# Mutating a minibinder against a STAS domain-containing protein

The target was a STAS domain-containing protein from Actinomycetota, or possibly one domain of it.

Target sequence: MNVIESAIGGVPLVVVEGDLDYSSKQEARDAVGEIFQGPFPPTSLLFDLTDCTFLDSGGLGVLLYALAQLPDHGWLGIIGASAGTNRVLTYTGFLDHERVRFFSSRSDAAATLAREKKLLQTRDRERMK

Starting binder sequence: PPFDEPGMSEEEKRKRRAVYIIAKLKYRVYILKGIFKNDPEIQKILDRIDDELDELVRAIEAA

This is the structural model for those sequences.
Amino acid sequence: MNVIESAIGGVPLVVVEGDLDYSSKQEARDAVGEIFQGPFPPTSLLFDLTDCTFLDSGGLGVLLYALAQLPDHGWLGIIGASAGTNRVLTYTGFLDHERVRFFSSRSDAAATLAREKKLLQTRDRERMK
Amino acid sequence: PPFDEPGMSEEEKRKRRAVYIIAKLKYRVYILKGIFKNDPEIQKILDRIDDELDELVRAIEAA
């Protein structure tokens, strides 16, 4: 299992390749911990699960840990996921959480975040009048 | 059953179903922790339950 850190639209991104389960969860949990221990802890975080081949209750624990680190006004985004992984996230109720967002792809996430950023910039300019 | 895969033994099917039931319980424990976020005694109890759910998965997979 490989964990790669990146960013989309200024939101930190954790990319999971391989299994995210009890045996592999510590690497992913450490990556999340490092993100929040930095000098600028984020208000939102993305997980790309497109290449995540298996997710169990241990892997869910990592996602819940990440969600717990985020402030109440922040969100956790899930990108992609196999049909099997989606069934787990749906069955557990995780995808119904009010601070959890789903994106079908990195491109979907990037476009959505860019649109939201432009809307905020327009609102801020109008409020400065 | 939505978690079965081709070629799984009946033993493997039972273990997988049990682990996913435990995943659902872990999410419900997380929700309870949010509801009682300002109660340290309840937080300690919920943390113990979450730890025991992890131990239960270990026991199931080793069986």
């Amino acid at each position: 299992m490989n964990v790669i850190e990146s960013a989309i639209g200024g939101v930190p991104l954790v990319v999971v390749e391989g299994d995210l389960d009890y045996s592999s969860k510590q690497e992913a949990r450490d990556a999340v911990g490092e993100i929040f221990q930095g000098p600028f802890p984020p208000t939102s975080l993305l997980f790309d699960l497109t290449d995540c081949t298996f997710l169990d209750s241990g892997g869910l624990g990592v996602l819940l840990y990440a969600l717990a680190q985020l402030p109440d006004h922040g969100w956790l985004g899930i990108i992609g996921a196999s049909a099997g992984t989606n069934r787990v996230l749906t069955y557990t109720g995780f995808l119904d959480h009010e601070r959890v967002r789903f994106f079908s792809s990195r491109s979907d996430a990037a476009a959505t975040l860019a649109r939201e950023k432009k809307l905020l910039q327009t609102r801020d300019r109008e409020r400065m009048k | 059953p939505p978690f079965d895969e081709p070629g799984m033994s009946e033993e493997e099917k039972r273990k997988r179903r049990a682990v996913y039931i435990i995943a659902k319980l872990k999410y419900r424990v997380y929700i309870l922790k949010g509801i009682f976020k300002n109660d340290p005694e309840i937080q300690k109890i919920l943390d113990r339950i979450d730890d025991e759910l992890d131990e239960l998965v270990r026991a199931i997979e080793a069986a």

All structures and binding outcomes described here were computed, and none was measured.

## The binder's helices and loops

The first design combined K24N and K26F, and computed binding fell sharply. In the starting binder's first helix, Lys24 lay against the target's Tyr91 and Thr92, and Lys26 against its Ser57. Lysine has a long hydrocarbon stem that can cover an aromatic ring, so asparagine may have been too short, or phenylalanine too bulky beside the serine. The mutant could not be placed reliably on the target, which left both ideas untested. The starting binder remained the parent, the best design so far and the base for further mutations.

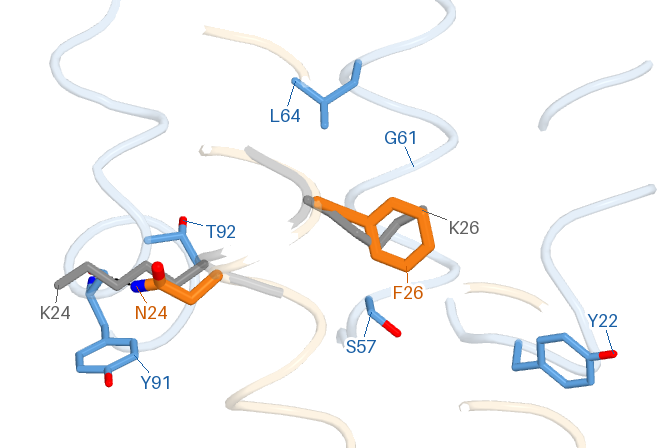
K24N and K26F near the target's Ser57, Tyr91 and Thr92, with old side chains in gray, new ones in orange and target residues in blue. Dashes in these pictures mark polar contacts in a single prediction; a bond that most other predictions lack is treated as absent in the text.

F3W with R16Q was predicted to be deleterious. The parent's Phe3, in the N-terminal loop, rested on the target's Val88 and Tyr91, while Arg16 in the first helix leaned on the target's Phe54. A larger ring might have fitted poorly, and glutamine would lack arginine's reach and its charge attraction to aromatic rings. The mutant's binding mode was uncertain, and neither mutation was kept.

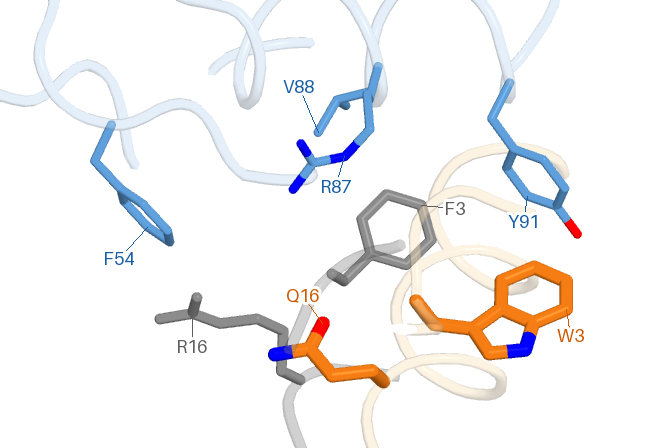
F3W and R16Q with the target's Phe54, Arg87, Val88 and Tyr91.

Pairing F3Y with Y30K sent computed binding far down. The first mutation added a hydroxyl to the binder ring that met the target's Val88 and Tyr91. The second removed a first-helix tyrosine that covered the target's Leu64, Leu67 and Ala68 and hydrogen-bonded to its Arg99. Lysine would plausibly suit neither that greasy patch nor the nearby positive charge, but no dependable complex emerged and the two effects could not be separated. Both mutations were dropped.

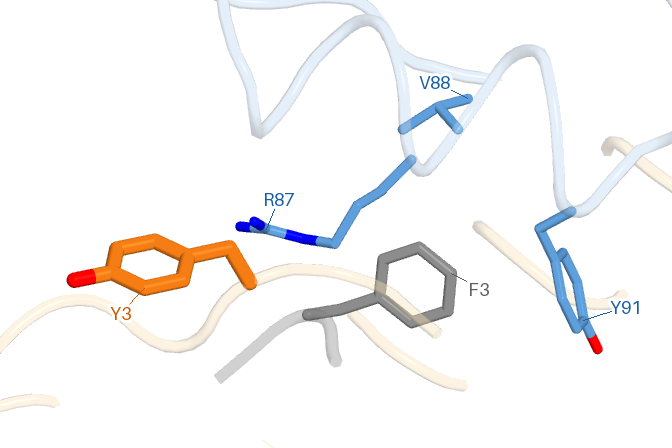
F3Y, laid onto the parent's pose, beside the target's Arg87, Val88 and Tyr91.

Computed binding also went down with K37E and L53F. The binder's Lys37, in the loop between the helices, had formed a salt bridge with the target's Asp72, and Leu53 in the second helix had only grazed the target's Tyr22. Repulsion between glutamate and aspartate was one possible cause, and crowding by the new ring another. The mutant's position was too uncertain to decide, and the parent stayed.

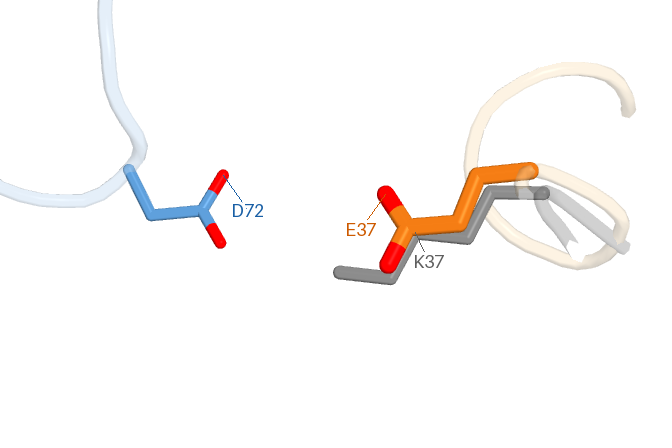
K37E beside the target's Asp72.

## Around the target's Arg99 and Asp56

The next design carried G34E alone, and computed binding rose sharply. Gly34, late in the binder's first helix, had made no lasting contact with the target. Glutamate lay against the target's His97, hydrogen-bonded to it and formed a salt bridge with its Arg99. The gain probably came from giving these residues a complementary partner where there had been no side chain, and replacing flexible glycine may also have steadied the helix. This design became the parent.

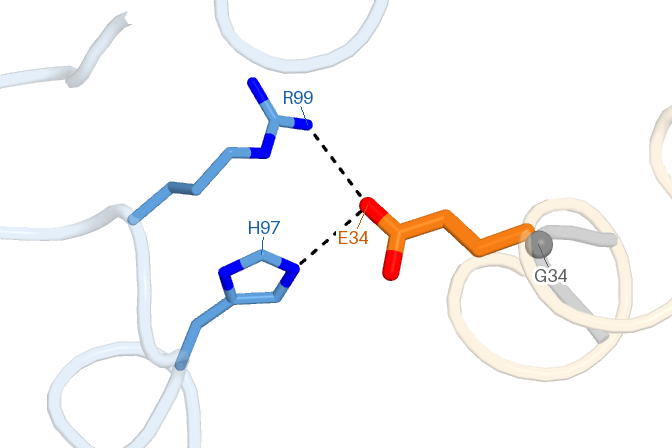
G34E with the target's His97 and Arg99.

P2L together with E61Y was predicted to be beneficial. In the binder's N-terminal loop, Pro2 had made a backbone hydrogen bond to the target's Arg87, whereas Leu2 settled against the target's Tyr91. At the end of the second helix, Glu61 had sat near the target's Asp56, placing two negative charges together. Tyr61 instead hydrogen-bonded to that aspartate and touched the target's Tyr22. Elsewhere, the binder's Val19 gained contact with Asp56, and its Asp54 stopped packing against Tyr22. Trading repulsion for a hydrogen bond was an appealing explanation, although neither mutation was tested alone. Both joined G34E in the new parent.

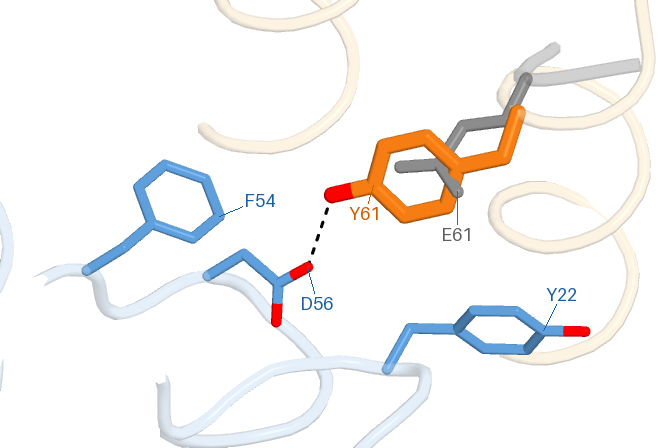
E61Y among the target's Tyr22, Phe54 and Asp56.

## The middle of the first helix

With K26G, computed binding dropped steeply. The binder's Lys26 had rested against the target's Ser57, and the glycine mutant had no well-defined placement. Glycine removes the side chain and tends to loosen a helix, so the loss could have reflected the missing contact, a less stable helix or both. Lysine was retained.

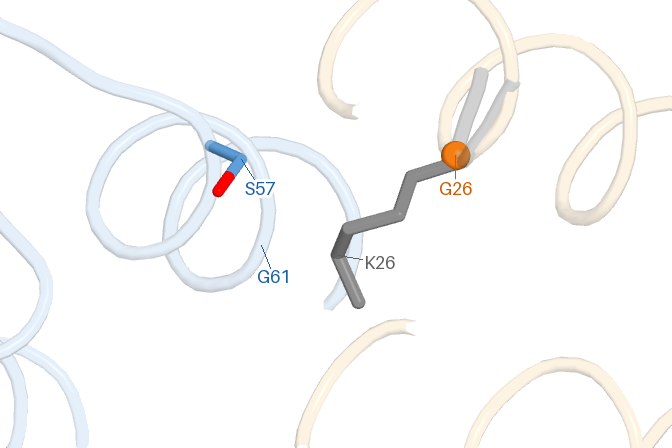
K26G, superimposed on the parent's pose, near the target's Ser57 and Gly61.

Y27T lowered computed binding. The parent's Tyr27 nestled among the target's Leu64, Gly93, Phe94 and His97 and hydrogen-bonded to the backbone of Gly93. Threonine touched only the target's Thr92. Although it also bears a hydroxyl, it was apparently too short to replace a ring that filled this site, and it was not adopted.

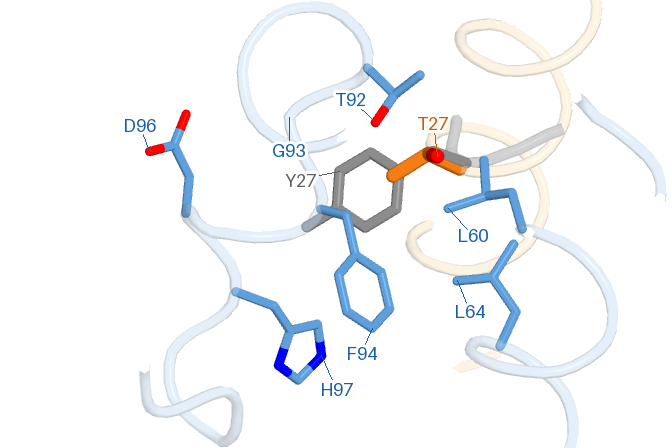
Y27T with target residues including Leu64, Thr92, Gly93, Phe94 and His97.

## The N-terminal loop and the helix ends

L2I was predicted to be neutral. The binder's Leu2 had touched the target's Tyr91, while Ile2 made a backbone hydrogen bond to the target's Arg87, as the original proline had. The loop seemed able to use either contact to similar effect, so leucine stayed.

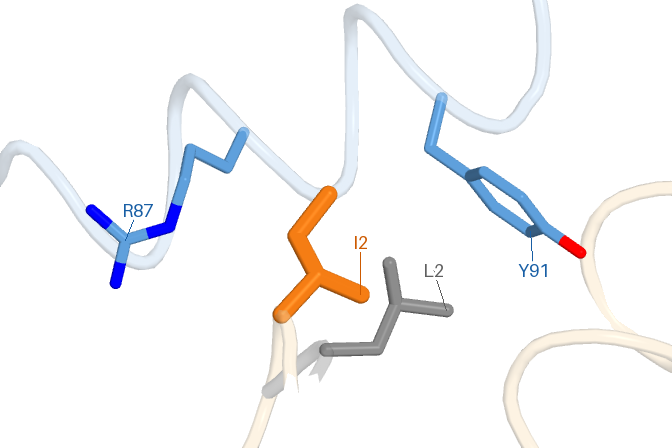
L2I near the target's Arg87 and Tyr91.

The combination of E34R and Y61F was predicted to be strongly deleterious. The binder's Arg34 found a salt bridge with the target's Asp72, but it gave up glutamate's contacts with His97 and put a positive charge beside the target's Arg99. The binder's Phe61, lacking the hydroxyl that had bonded to the target's Asp56, held no stable contact, even with Tyr22. Either mutation could have driven the decline, and a new salt bridge evidently did not offset the losses. Neither was carried forward.

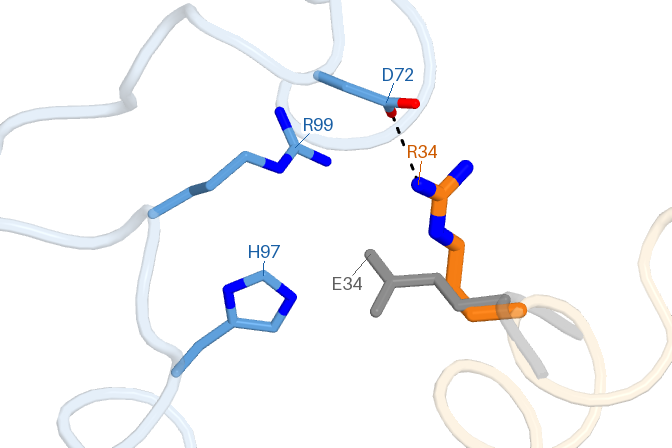
E34R with the target's Asp72, His97 and Arg99.

Computed binding barely moved with R58F. In the parent's second helix, Arg58 both lay against the target's Tyr22 and hydrogen-bonded to it. Phenylalanine kept only the packing. The binder's Tyr61 also lost contact with Tyr22, while its Leu2 gained a backbone hydrogen bond to the target's Arg87. The hydrogen bond from position 58 thus appeared dispensable, but the exchange offered no advantage and was not kept.

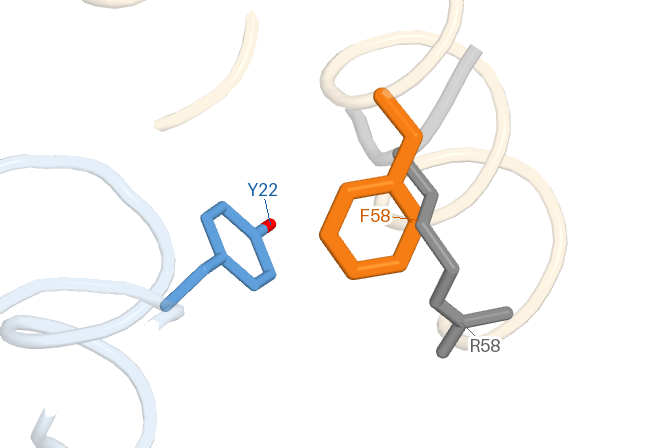
R58F beside the target's Tyr22.

## Along the first helix and past the turn

A23L with I31Y brought a large fall in computed binding. Both positions lay in the binder's first helix, where Ala23 sat against the target's Ser57 and Ile31 just brushed its His97. Each mutation added bulk, which may have kept the helix from seating, though there was no trustworthy model of the complex to confirm this. The parent was unchanged.

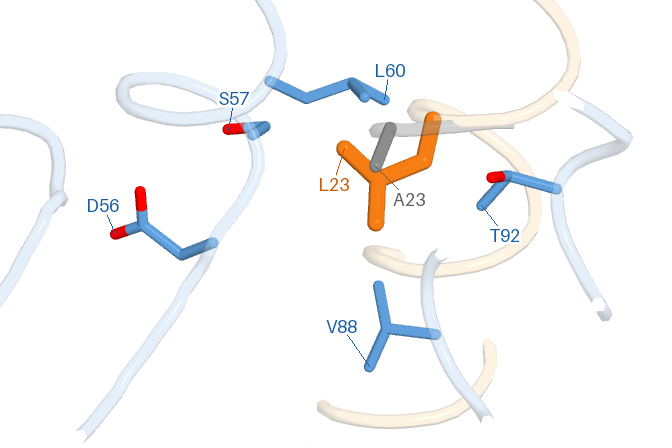
A23L with the target's Asp56, Ser57, Leu60, Val88 and Thr92.

A design bearing Y27E and I42L was predicted to be highly deleterious. It removed the binder ring that had lain among the target's Leu64, Gly93, Phe94 and His97, and it could not be positioned with confidence. Ile42, in the binder's second helix, had made no persistent target contact. The cost of putting a charge into a largely nonpolar site made Y27E the likelier cause, but an effect of I42L on the binder's fold could not be excluded. Both were discarded.

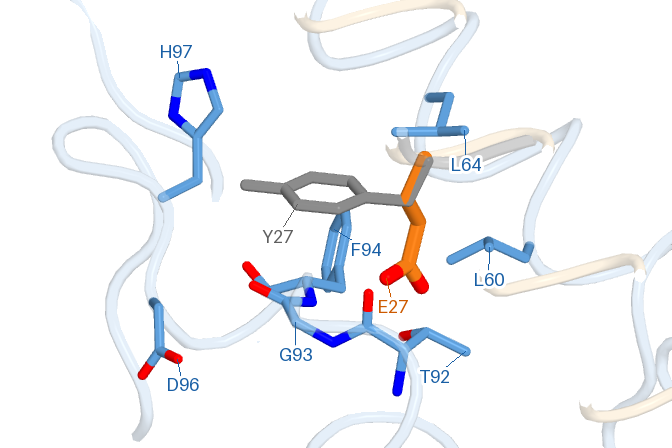
Y27E, laid onto the parent's pose, with target residues including Leu64, Gly93, Phe94 and His97.

K37H left computed binding about level. The binder's connecting loop lost its salt bridge to the target's Asp72, and histidine found no steady partner, while the binder's Leu2 gained the backbone hydrogen bond to the target's Arg87. The bridge probably contributed little, as is common when water competes for the charges. This suggested that the earlier K37E and L53F design had suffered from more than a missing bridge. The parent kept its lysine.

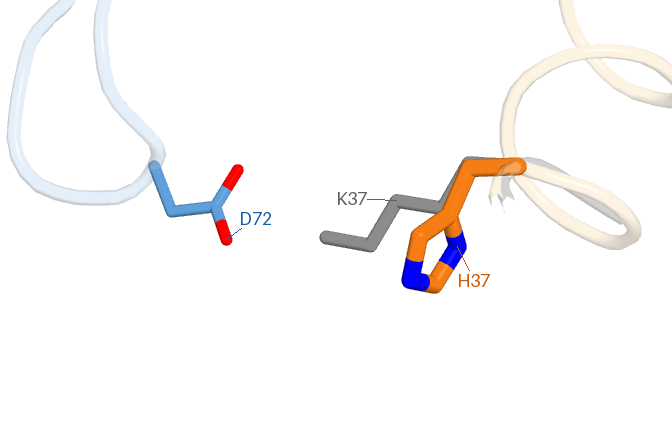
K37H beside the target's Asp72.

The prediction for V19M was neutral. Val19, in the binder's first helix, touched the target's Asp56, and the longer methionine reached Ser57 as well. The binder's Leu2 again bonded through its backbone to the target's Arg87, but the binder's Tyr20 lost its packing against Asp56. These gains and losses may have cancelled, and valine remained.

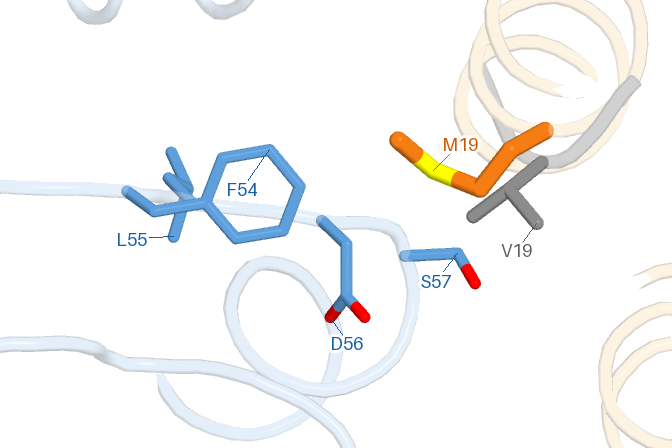
V19M alongside the target's Phe54, Leu55, Asp56 and Ser57.

Computed binding went far down with A23Q. The binder's Ala23 had met the target's Ser57 with only a methyl group for a side chain, and the glutamine mutant gave no reliable arrangement of the two proteins. A longer, polar side chain may have lacked both room and hydrogen-bond partners there. The mutation was rejected.

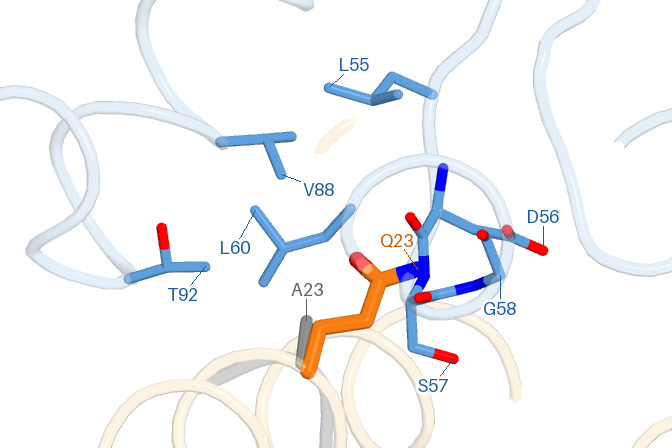
A23Q, superimposed on the parent's pose, with target residues including Asp56, Ser57, Leu60 and Val88.

I31V made no appreciable difference to computed binding. Shortening this first-helix side chain removed its marginal contact with the target's His97, and the binder's Tyr27 lost its hydrogen bond to the backbone of the target's Gly93. That loss was tolerated, hinting that Tyr27 mattered more for its ring than for this bond. Isoleucine stayed in the parent.

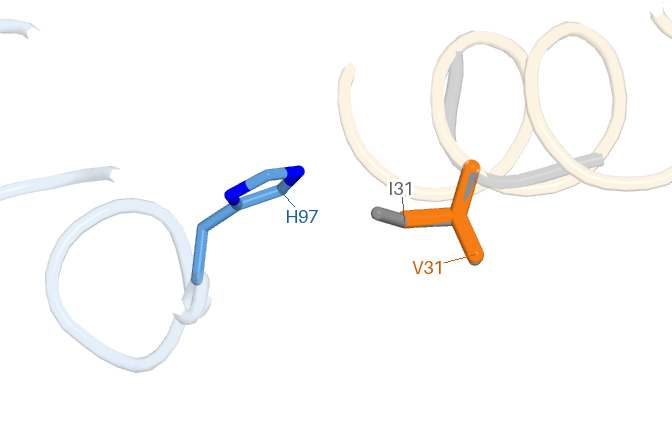
I31V near the target's His97.

On its own, A23L was predicted to be deleterious. Leucine still touched the target's Ser57, but contacts changed along the binder's helix. Its Tyr20, Lys26 and Tyr27 gained packing against the target's Tyr91, Leu60 and Thr92, respectively. Meanwhile, the binder's Arg16 left the target's Phe54, Val19 left Asp56, and Tyr20 lost its hydrogen bond to the backbone of Leu55. The larger side chain seemed to have levered the helix away from that target loop. The decline was milder than when I31Y accompanied it, implying that Tyr31 had added to the damage in that pair. Alanine was retained.

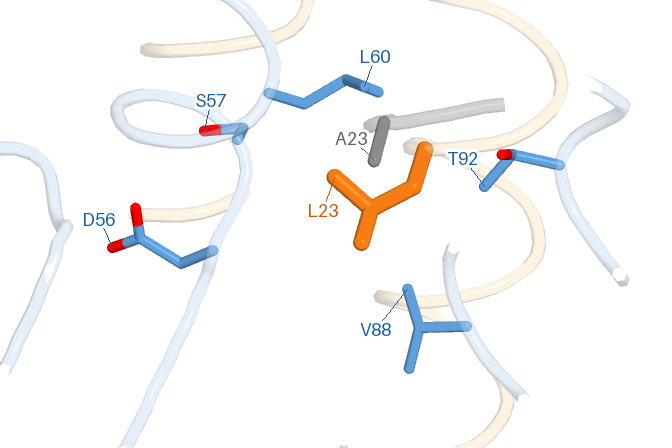
A23L among the target's Asp56, Ser57, Leu60, Val88 and Thr92.

## The whole interface

The best design overall carried P2L, G34E and E61Y. Its computed binding was far above that of the starting binder, and its interface was predicted with confidence.

Final binder sequence: PLFDEPGMSEEEKRKRRAVYIIAKLKYRVYILKEIFKNDPEIQKILDRIDDELDELVRAIYAA

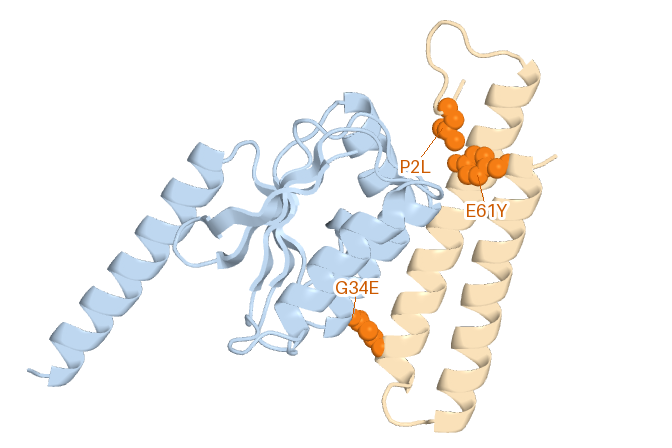
The final complex, with the target in pale blue, the binder in pale orange and the side chains that differ from the start as orange spheres.

The predictions favored a binder whose first helix carried most of the interface. Its Tyr27 filled the site around the target's Leu64 and Phe94, where a large ring appeared to be needed. Its Tyr30 covered the target's Leu64, Leu67 and Ala68, and its Tyr20 and Arg16 met the target loop from Phe54 to Asp56. The binder's Phe3 and Lys24 both lay against the target's Tyr91. Tyr20 was never mutated, and positions 3, 16, 24 and 30 changed only in pairs, so their individual importance remained uncertain.

Near the target's charges, the predictions preferred complementary partners: most clearly glutamate at binder position 34, facing His97 and Arg99, and more tentatively tyrosine at position 61, hydrogen-bonding to Asp56. Opposite the target's Ser57, they favored a small alanine at position 23 and lysine over glycine at position 26. Binder positions 2, 19, 31, 37 and 58 each tolerated a substitution without gain. The changes to avoid, by these predictions, were added bulk at position 23, glycine at position 26, loss of the ring at position 27 and, probably, like charges beside the target's Arg99, Asp56 or Asp72.